# Fitting a minibinder to a polymer-forming cytoskeletal protein

The target is a polymer-forming cytoskeletal protein, or possibly one domain of it, from unclassified Gammaproteobacteria. Its binding site spans the N-terminal segment and neighbouring strands and loops.

Target sequence: MKPTLATSLVSEGTSLSGDLKFEKELVVAGSVNGSITCSGDDKGVVKILDGGALIGEINSPMIEIFGKVEATITGTNNIVIGSSANVTGTVRYHKLEVSPGAIINGELVPINELKDKHPQSQEIDDGTKNTTKK

The starting minibinder has 73 residues and meets the site with two helices and their connecting loop: SRYDELLEDYLYIRQLYEQHAEVIERLRAQARRHGPTPSDAELIADLKEDARVLEEMLRELEEEMREEAARQQ

The two are predicted to dock like this:
């Protein structure tokens, strides 16, 4: 018998390996080794509790981390890295909140929703020629 | 037996209920220690609703188990 519930849980003491997909809400109090992916709408949230752990990947609109994460992290809406968090890897973010005490070892890479366009740097960075023609 | 199958379902649902109650308390404790986050209010509300669904399922299973016990005597 399996009830239909809004929130998925990885309980304390539970260890999962592989690909974990969820639709709305996932709380990780235990350990995950693999990928976490939101398959639902743009309001999905993953919360890694203090004491929770993840190695691998996270892809979700909203991600909140208070535990230990060694991952490529992609948060397309908002990422919160809490004061007890220990993050290693690449954090790809649109909006990022980092609390005092958080440990981040790696790269922070902004995601630009409008455009990821580079101007011609030699012309623009040095200021000269690439003026908007009129 | 059917009673034993109902009892297995009951114990499984009870474990899920206890896990939800525990996670709610851990979320509240974490918010007190580290401050609330944007997801806390909705997440706790959804976990509480999940717990309410599980509690109702437990009551229904208890009733079915009583009825099954009466039928089998």
């Amino acid at each position: 018998m399996k009830p239909t519930l809004a929130t998925s849980l990885v309980s304390e003491g539970t260890s999962l390996s592989g690909d974990l997909k969820f639709e709305k809400e996932l709380v990780v109090a235990g350990s995950v080794n693999g990928s976490i992916t939101c398959s639902g709408d743009d309001k999905g949230v993953v919360k890694i509790l203090d004491g929770g752990a993840l190695i691998g990947e996270i892809n979700s609109p909203m991600i909140e981390i208070f535990g230990k994460v060694e991952a490529t992290i992609t948060g397309t809406n908002n990422i919160v890295i809490g004061s007890s968090a220990n993050v290693t890897g690449t954090v790809r973010y649109h909006k990022l909140e980092v609390s005092p005490g958080a440990i981040i070892n790696g790269e922070l890479v902004p995601i630009n929703e409008l455009k990821d366009k580079h101007p011609q740097s030699q012309e623009i960075d040095d200021g000269t020629k690439n003026t908007t023609k009129k | 037996s059917r009673y034993d199958e109902l009892l297995e379902d009951y114990l499984y649902i009870r474990q899920l209920y206890e896990q939800h109650a525990e996670v709610i308390e851990r979320l509240r404790a974490q918010a007190r220690r580290h401050g609330p986050t944007p997801s806390d209010a909705e997440l706790i509300a959804d976990l509480k609703e999940d717990a309410r669904v599980l509690e109702e399922m437990l009551r229904e299973l208890e009733e079915e188990m009583r009825e099954e016990a009466a039928r089998q005597q």

All structures and effects here come from a computational model, and none is measured. Each trial edits the baseline, the best binder so far. Both chains have an Asp50, and edits always concern the binder's.

## The N-terminal segment and the Phe66 patch

Trial 1 puts histidine in place of Pro38, which grazes target Glu64, and lysine in place of Asp50, which hydrogen-bonds to the target backbone at Ala6 and Thr7. Does this weaken binding?

Prediction: Yes, greatly. His38 finds no steady partner, Lys50 loses the Ala6 bond, and binder Ile13 and Leu54 leave target Pro3. Lysine probably suits this backbone poorly because it cannot accept hydrogen bonds, though losing proline may also matter.

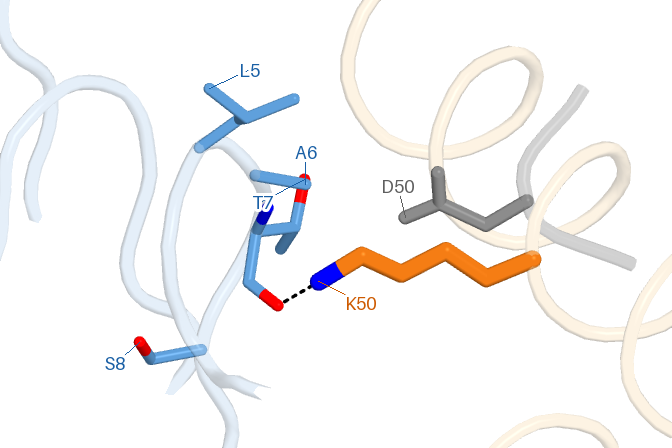
Lysine (orange) in place of Asp50 (gray), beside target Leu5 to Ser8 (blue). These views use one predicted model apiece and draw its polar contacts as dashes; only those that persist from model to model count as bonds in the text.

Trial 2 puts tyrosine in place of both His20, which touches target Leu9, and His34, which touches target Phe66 and bonds to Ser83. Would you keep or drop this variant?

Prediction: Keep it; binding improves, and this becomes the baseline. Tyr20 lies against target Leu5, Thr7 and Leu9 and bonds to the Thr7 backbone. Tyr34 bonds to target Asp50 and touches Phe66 and Ser84. Each seems to pair broader packing with a well-placed hydroxyl, but their shares are unknown.

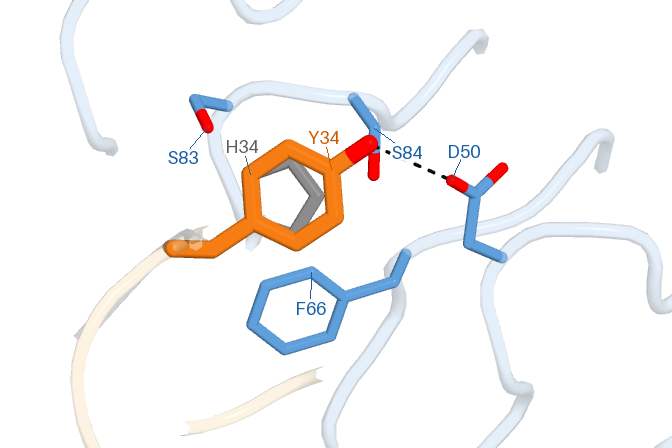
Tyrosine in place of His34, beside target Asp50, Phe66, Ser83 and Ser84.

Trial 3 puts serine in place of Arg26, glutamine in place of Ser39 and glutamate in place of Asp50. The originals bond to target Glu12, Glu64 and the Ala6–Thr7 backbone, respectively. Does the modelled complex tighten or loosen?

Prediction: It loosens sharply. Glu50 keeps the aspartate's contacts, but the Glu12 salt bridge and position 39's hydrogen bonds to Glu64 vanish. Those losses, or strain from the longer glutamate, may be responsible.

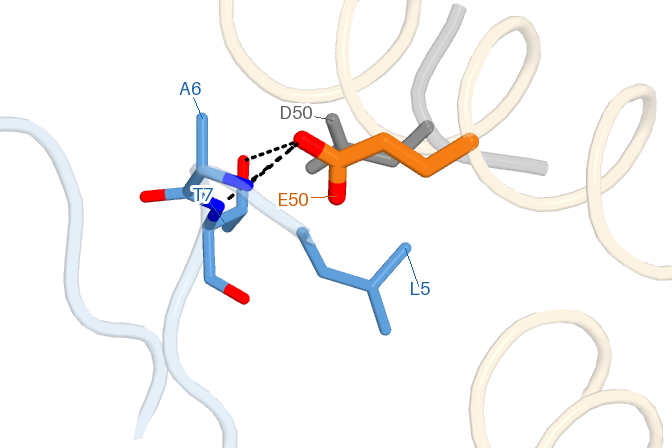
Glutamate in place of Asp50, beside target Leu5, Ala6 and Thr7.

Trial 4 puts histidine in place of Tyr20 and Tyr34, which bond to target Thr7 and Asp50 respectively, and asparagine in place of the binder's backbone-gripping Asp50. Does this help or hurt?

Prediction: It hurts. His20 touches only target Leu9, although His34 bonds to target Asp50 and Ser83, and Asn50 keeps both backbone bonds. Undoing the tyrosines could explain the decline, so asparagine's effect is unclear.

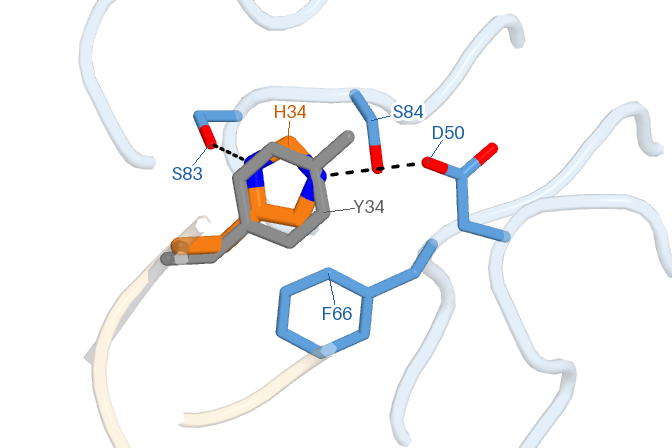
Histidine in place of Tyr34, near target Asp50, Phe66, Ser83 and Ser84.

Trial 5 puts leucine in place of Tyr20 and phenylalanine in place of Tyr34, the same partners of target Thr7 and Asp50. Would binding suffer?

Prediction: Yes, it would. Leu20 only skims target Thr7 and Leu9, while Phe34 stays on target Phe66 without the Asp50 bond. Hydrophobic side chains alone apparently cannot replace this pair of tyrosines.

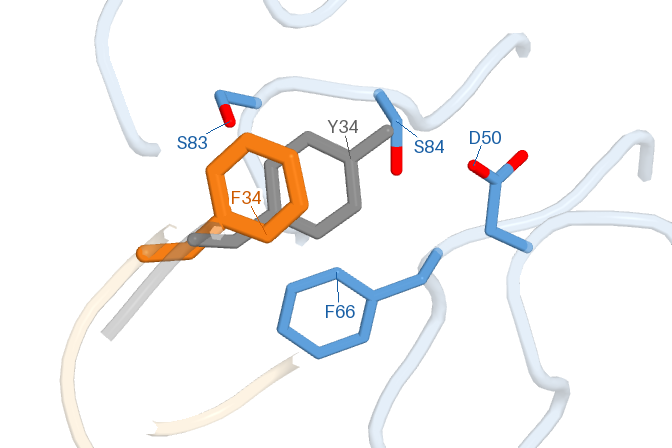
Phenylalanine in place of Tyr34, near target Asp50, Phe66, Ser83 and Ser84.

Trial 6 puts threonine in place of Val23, glutamate in place of Asp46 and arginine in place of Asp50. On the target, Val23 touches Leu9 and Val27, Asp46 pairs with Lys24, and binder Asp50 holds Ala6 and Thr7. True or false: variant and baseline bind about equally?

Prediction: False; the variant binds far worse. Thr23 preserves the packing, but Glu46 loses the salt bridge and Arg50 touches only target Ser8. Binder Tyr20 also loses its backbone bond, suggesting a disturbed N-terminal segment.

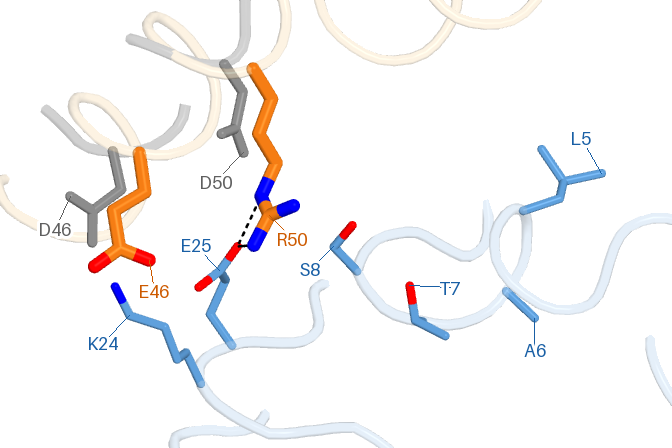
Arginine in place of Asp50 and glutamate in place of Asp46, with target Leu5 to Ser8, Lys24 and Glu25.

Trial 7 puts phenylalanine in place of Tyr20 and Asp50, both bonded to target Thr7, and tyrosine in place of Met57, which rests on target Met1 and Pro3. Is the result a weaker binder?

Prediction: Yes, much weaker. Both phenylalanines touch target Leu5 but form no backbone bonds, and Tyr57 merely brushes target Lys2. Nonpolar rings probably leave the segment's polar backbone unsatisfied.

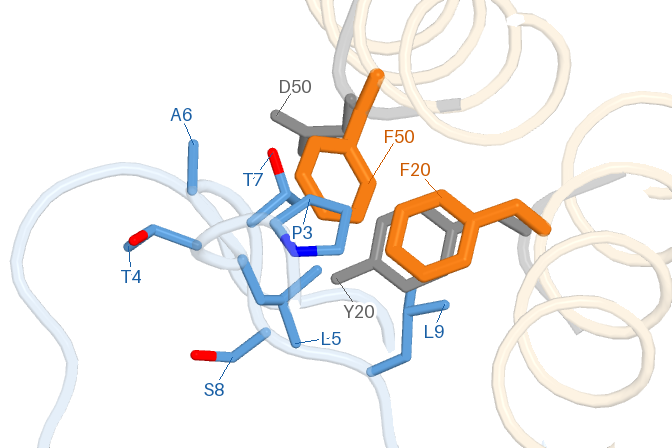
Phenylalanine in place of Asp50 and Tyr20, along target Pro3 to Leu9.

## The strand face and its borders

Trial 8 puts glycine in place of Val23, asparagine in place of Gln30 and threonine in place of Leu47. Val23 touches target Leu9 and Val27, Gln30 target Leu49, Asp50 and Phe66, and Leu47 target Thr7. Keep or drop?

Prediction: Keep; binding improves, and all three edits join the baseline. Asn30 retains glutamine's packing and its bond to the target Asp50 backbone, while Gly23 and Thr47 make little contact. Binder Leu27 shifts from target Lys47 to Val27. Smaller side chains may let the helices settle better, though the contacts offer no clear explanation.

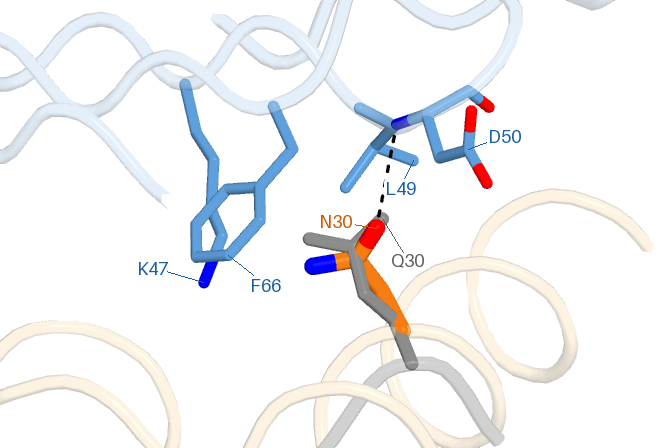
Asparagine in place of Gln30, beside target Lys47, Leu49, Asp50 and Phe66.

Trial 9 puts tyrosine in place of Leu27, now on target Val27, and methionine in place of Asp50, bonded to target Ala6 and Thr7. Does the complex tighten or loosen?

Prediction: It loosens greatly. The model cannot place the binder with confidence, so no new contacts can be read. Crowding by tyrosine and the missing carboxylate are only guesses at a cause.

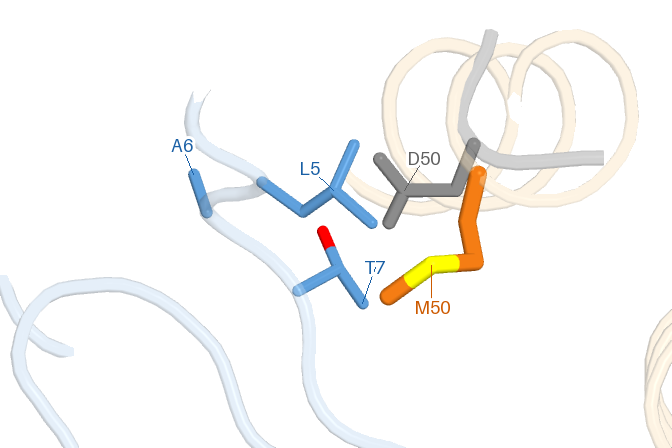
Methionine in place of Asp50, with target Leu5, Ala6 and Thr7.

Trial 10 puts glutamate in place of Asp9, which touches target Met1, and aspartate in place of Tyr20, which covers target Leu5 and Leu9 and bonds to Thr7. Do these edits help or hurt?

Prediction: They hurt. Glu9 hardly reaches Met1, Asp20 hardly reaches Leu9, and binder Gln19 stops packing against target Ser11. A short, charged side chain is probably a poor match for two leucines.

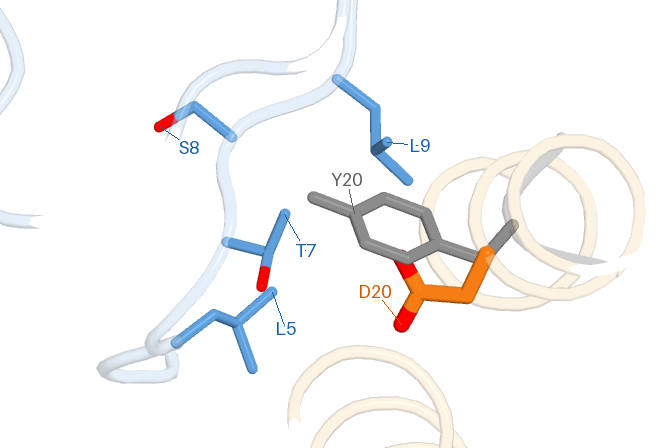
Aspartate in place of Tyr20, near target Leu5, Thr7, Ser8 and Leu9.

## Around target Met1 and Pro3

Trial 11 puts asparagine in place of Asp9, on target Met1, and of Thr47, which grazes target Thr7. It adds tryptophan in place of Leu54, on target Pro3 and Leu5. Would binding suffer?

Prediction: Yes, severely. Asn9 loses Met1, Asn47 meets Thr7, and Trp54 keeps leucine's partners. However, binder Ile13 and Leu16 leave Pro3, and binder Tyr20 leaves Leu5. The bulky ring may push the segment away from the first helix.

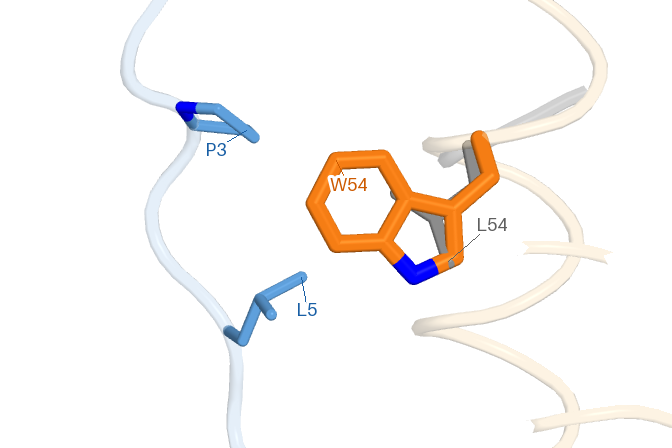
Tryptophan in place of Leu54, beside target Pro3 and Leu5.

Trial 12 puts threonine in place of Tyr12, serine in place of Thr47 and isoleucine in place of Met57. Met57 rests on target Met1 and Pro3, Tyr12 skims both, and Thr47 skims target Thr7. True or false: binding stays about the same?

Prediction: True, and the baseline stays. Thr12 has no steady contact, Ser47 remains marginal, and Ile57 keeps only Pro3, which binder Leu16 releases. This edge seems to tolerate some trimming.

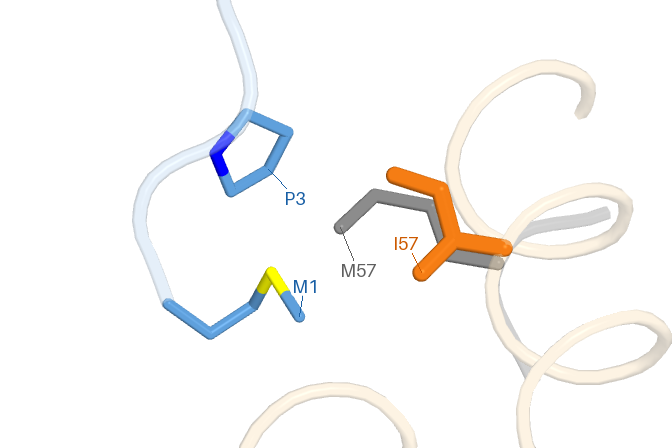
Isoleucine in place of Met57, beside target Met1 and Pro3.

## The charged rim and the central strands

Trial 13 puts phenylalanine in place of Asn30, glutamate in place of Pro38 and alanine in place of Asp50. Asn30 bonds to the target Asp50 backbone, Pro38 grazes target Glu64, and binder Asp50 holds target Ala6 and Thr7. Might this weaken binding?

Prediction: Yes, greatly. Phe30 adds packing against target Lys47 and Ala50 touches target Leu5, but both lose their backbone bonds. Glu38 has no steady partner, and binder Thr37 loses its bonds to target Lys47 and Glu64. Together, these polar losses probably outweigh a new salt bridge from binder Arg26 to target Asp50.

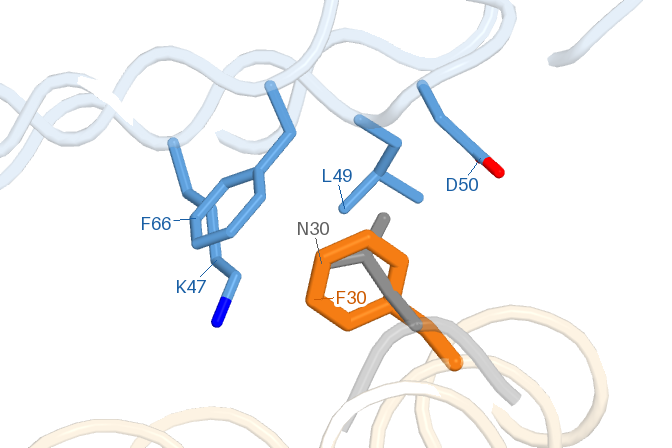
Phenylalanine in place of Asn30, near target Lys47, Leu49, Asp50 and Phe66.

Trial 14 puts leucine in place of Arg26, alanine in place of Arg32 and threonine in place of Ser39. Arg26 pairs with target Glu12, Arg32 has no steady contact, and Ser39 bonds to target Glu64. Would you keep it or drop it?

Prediction: Either way; binding hardly shifts, so the baseline stays. Leu26 trades the salt bridge for packing, Ala32 remains free, and Thr39 bonds to Glu64 while touching target Val45. The bridge appears dispensable, unless the other edits compensate.

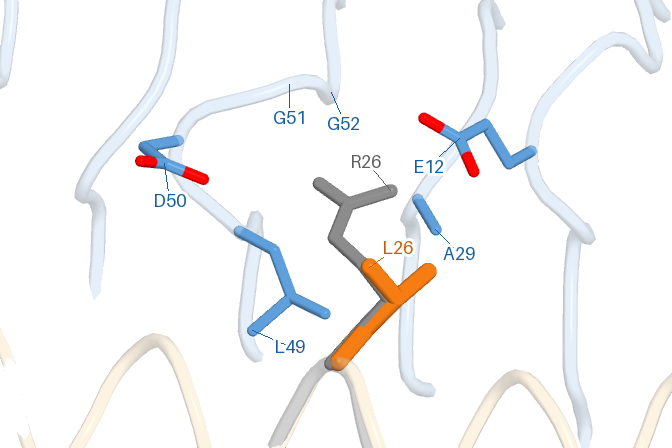
Leucine in place of Arg26, near target Glu12, Ala29, Leu49 and Asp50.

Trial 15 puts tryptophan in place of Tyr20 and isoleucine in place of Asp50, both of which touch target Leu5 and bond to the Thr7 backbone. Does the modelled complex tighten or loosen?

Prediction: It loosens. Both replacements touch Thr7 without hydrogen-bonding, and the first helix loses contacts with target Met1 and Pro3. Bulk again seems a poor substitute for backbone bonds.

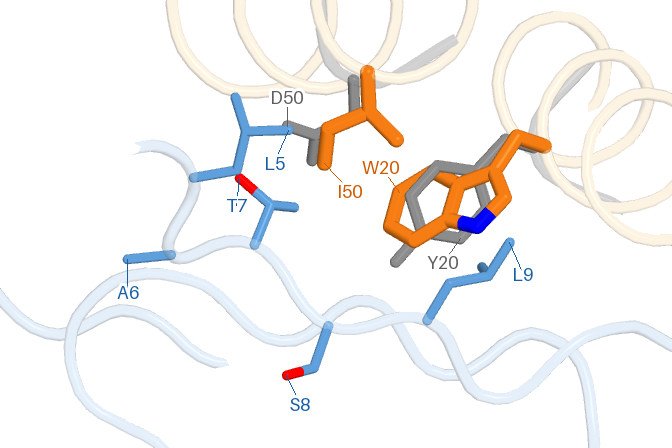
Tryptophan in place of Tyr20 and isoleucine in place of Asp50, along target Leu5 to Leu9.

Trial 16 puts serine in place of Tyr20, the partner of target Leu5, Thr7 and Leu9, and leucine in place of Thr47, which skims target Thr7. Does that help or hurt?

Prediction: It hurts. Leu47 regains its Thr7 contact, but Ser20 holds nothing steadily, and binder Leu27 slips from target Val27 back to Lys47. A hydroxyl at position 20 probably needs tyrosine's reach.

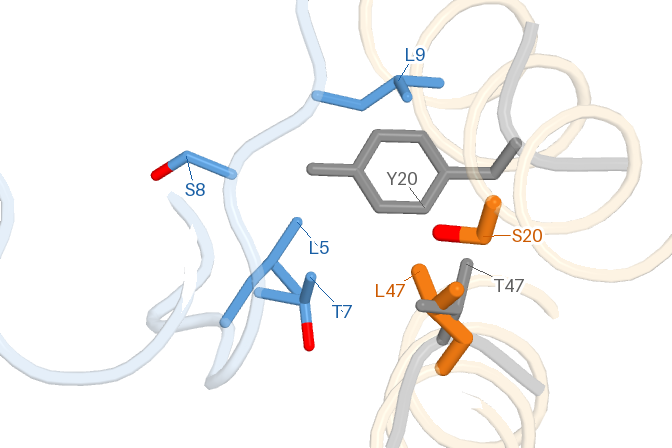
Serine in place of Tyr20 and leucine in place of Thr47, near target Leu5, Thr7, Ser8 and Leu9.

Trial 17 puts methionine in place of Tyr34, which bonds to target Asp50 beside Phe66, and histidine in place of Leu43, which sits on target Glu25, Val27 and Lys47. Would binding suffer?

Prediction: Yes, heavily. Met34 keeps target Phe66 and Ser84 but loses the hydrogen bond. His43 keeps leucine's partners and adds target Val45. The lost bond, a polar ring against valines, or both may be responsible.

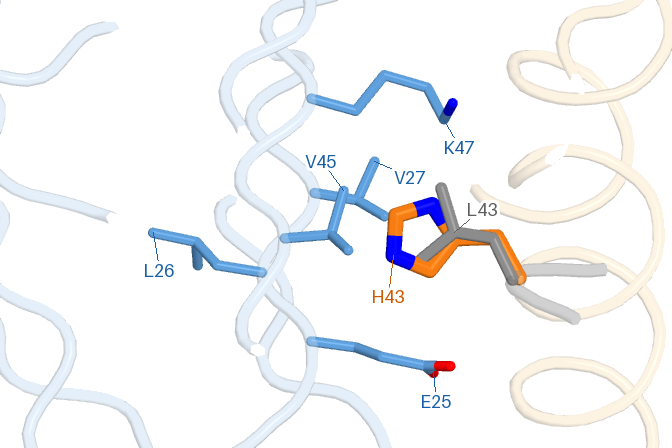
Histidine in place of Leu43, beside target Glu25, Val27, Val45 and Lys47.

## The whole interface

The best design comes from trial 8 and is predicted to bind far better than the start. It carries Tyr20 and Tyr34 from trial 2, plus Gly23, Asn30 and Thr47.

Final sequence: SRYDELLEDYLYIRQLYEQYAEGIERLRANARRYGPTPSDAELIADTKEDARVLEEMLRELEEEMREEAARQQ

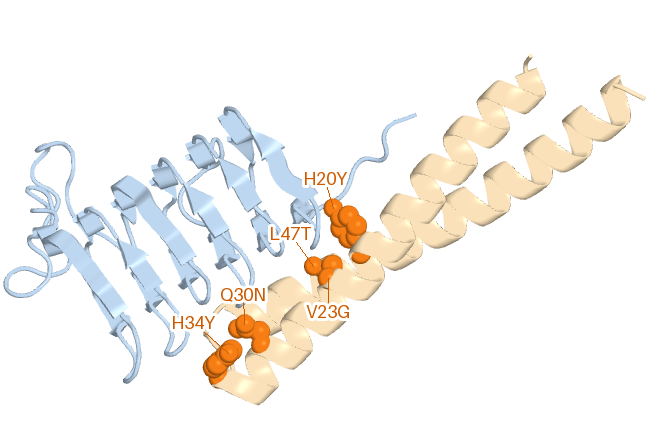
The final complex, with the target pale blue, the binder pale orange and side chains that differ from the start as orange spheres.

The predictions favor a binder that hydrogen-bonds to the target's N-terminal backbone while covering the nonpolar side chains around it. Binder Tyr20 and Asp50 supply the bonds, and binder Ile13, Leu16, Leu54 and Met57 surround target Pro3. Every trial replacing Tyr20 or Asp50 fares worse, although always alongside other edits.

At the target's Phe66 patch, they favor binder Tyr34 and Asn30, which combine packing with hydrogen bonds to target Asp50. Over target Val27, the preferred design has aliphatic Leu27 and Leu43, with small residues at binder positions 23 and 47. Small hydroxyl side chains at binder positions 37 and 39 suit target Glu64.

Binder positions 12, 26, 32 and 57 appear to tolerate some change. The predictions argue against positive or nonpolar residues at binder position 50, against giving up either interface tyrosine, and, more tentatively, against a bulky ring at 54 or a polar one at 43.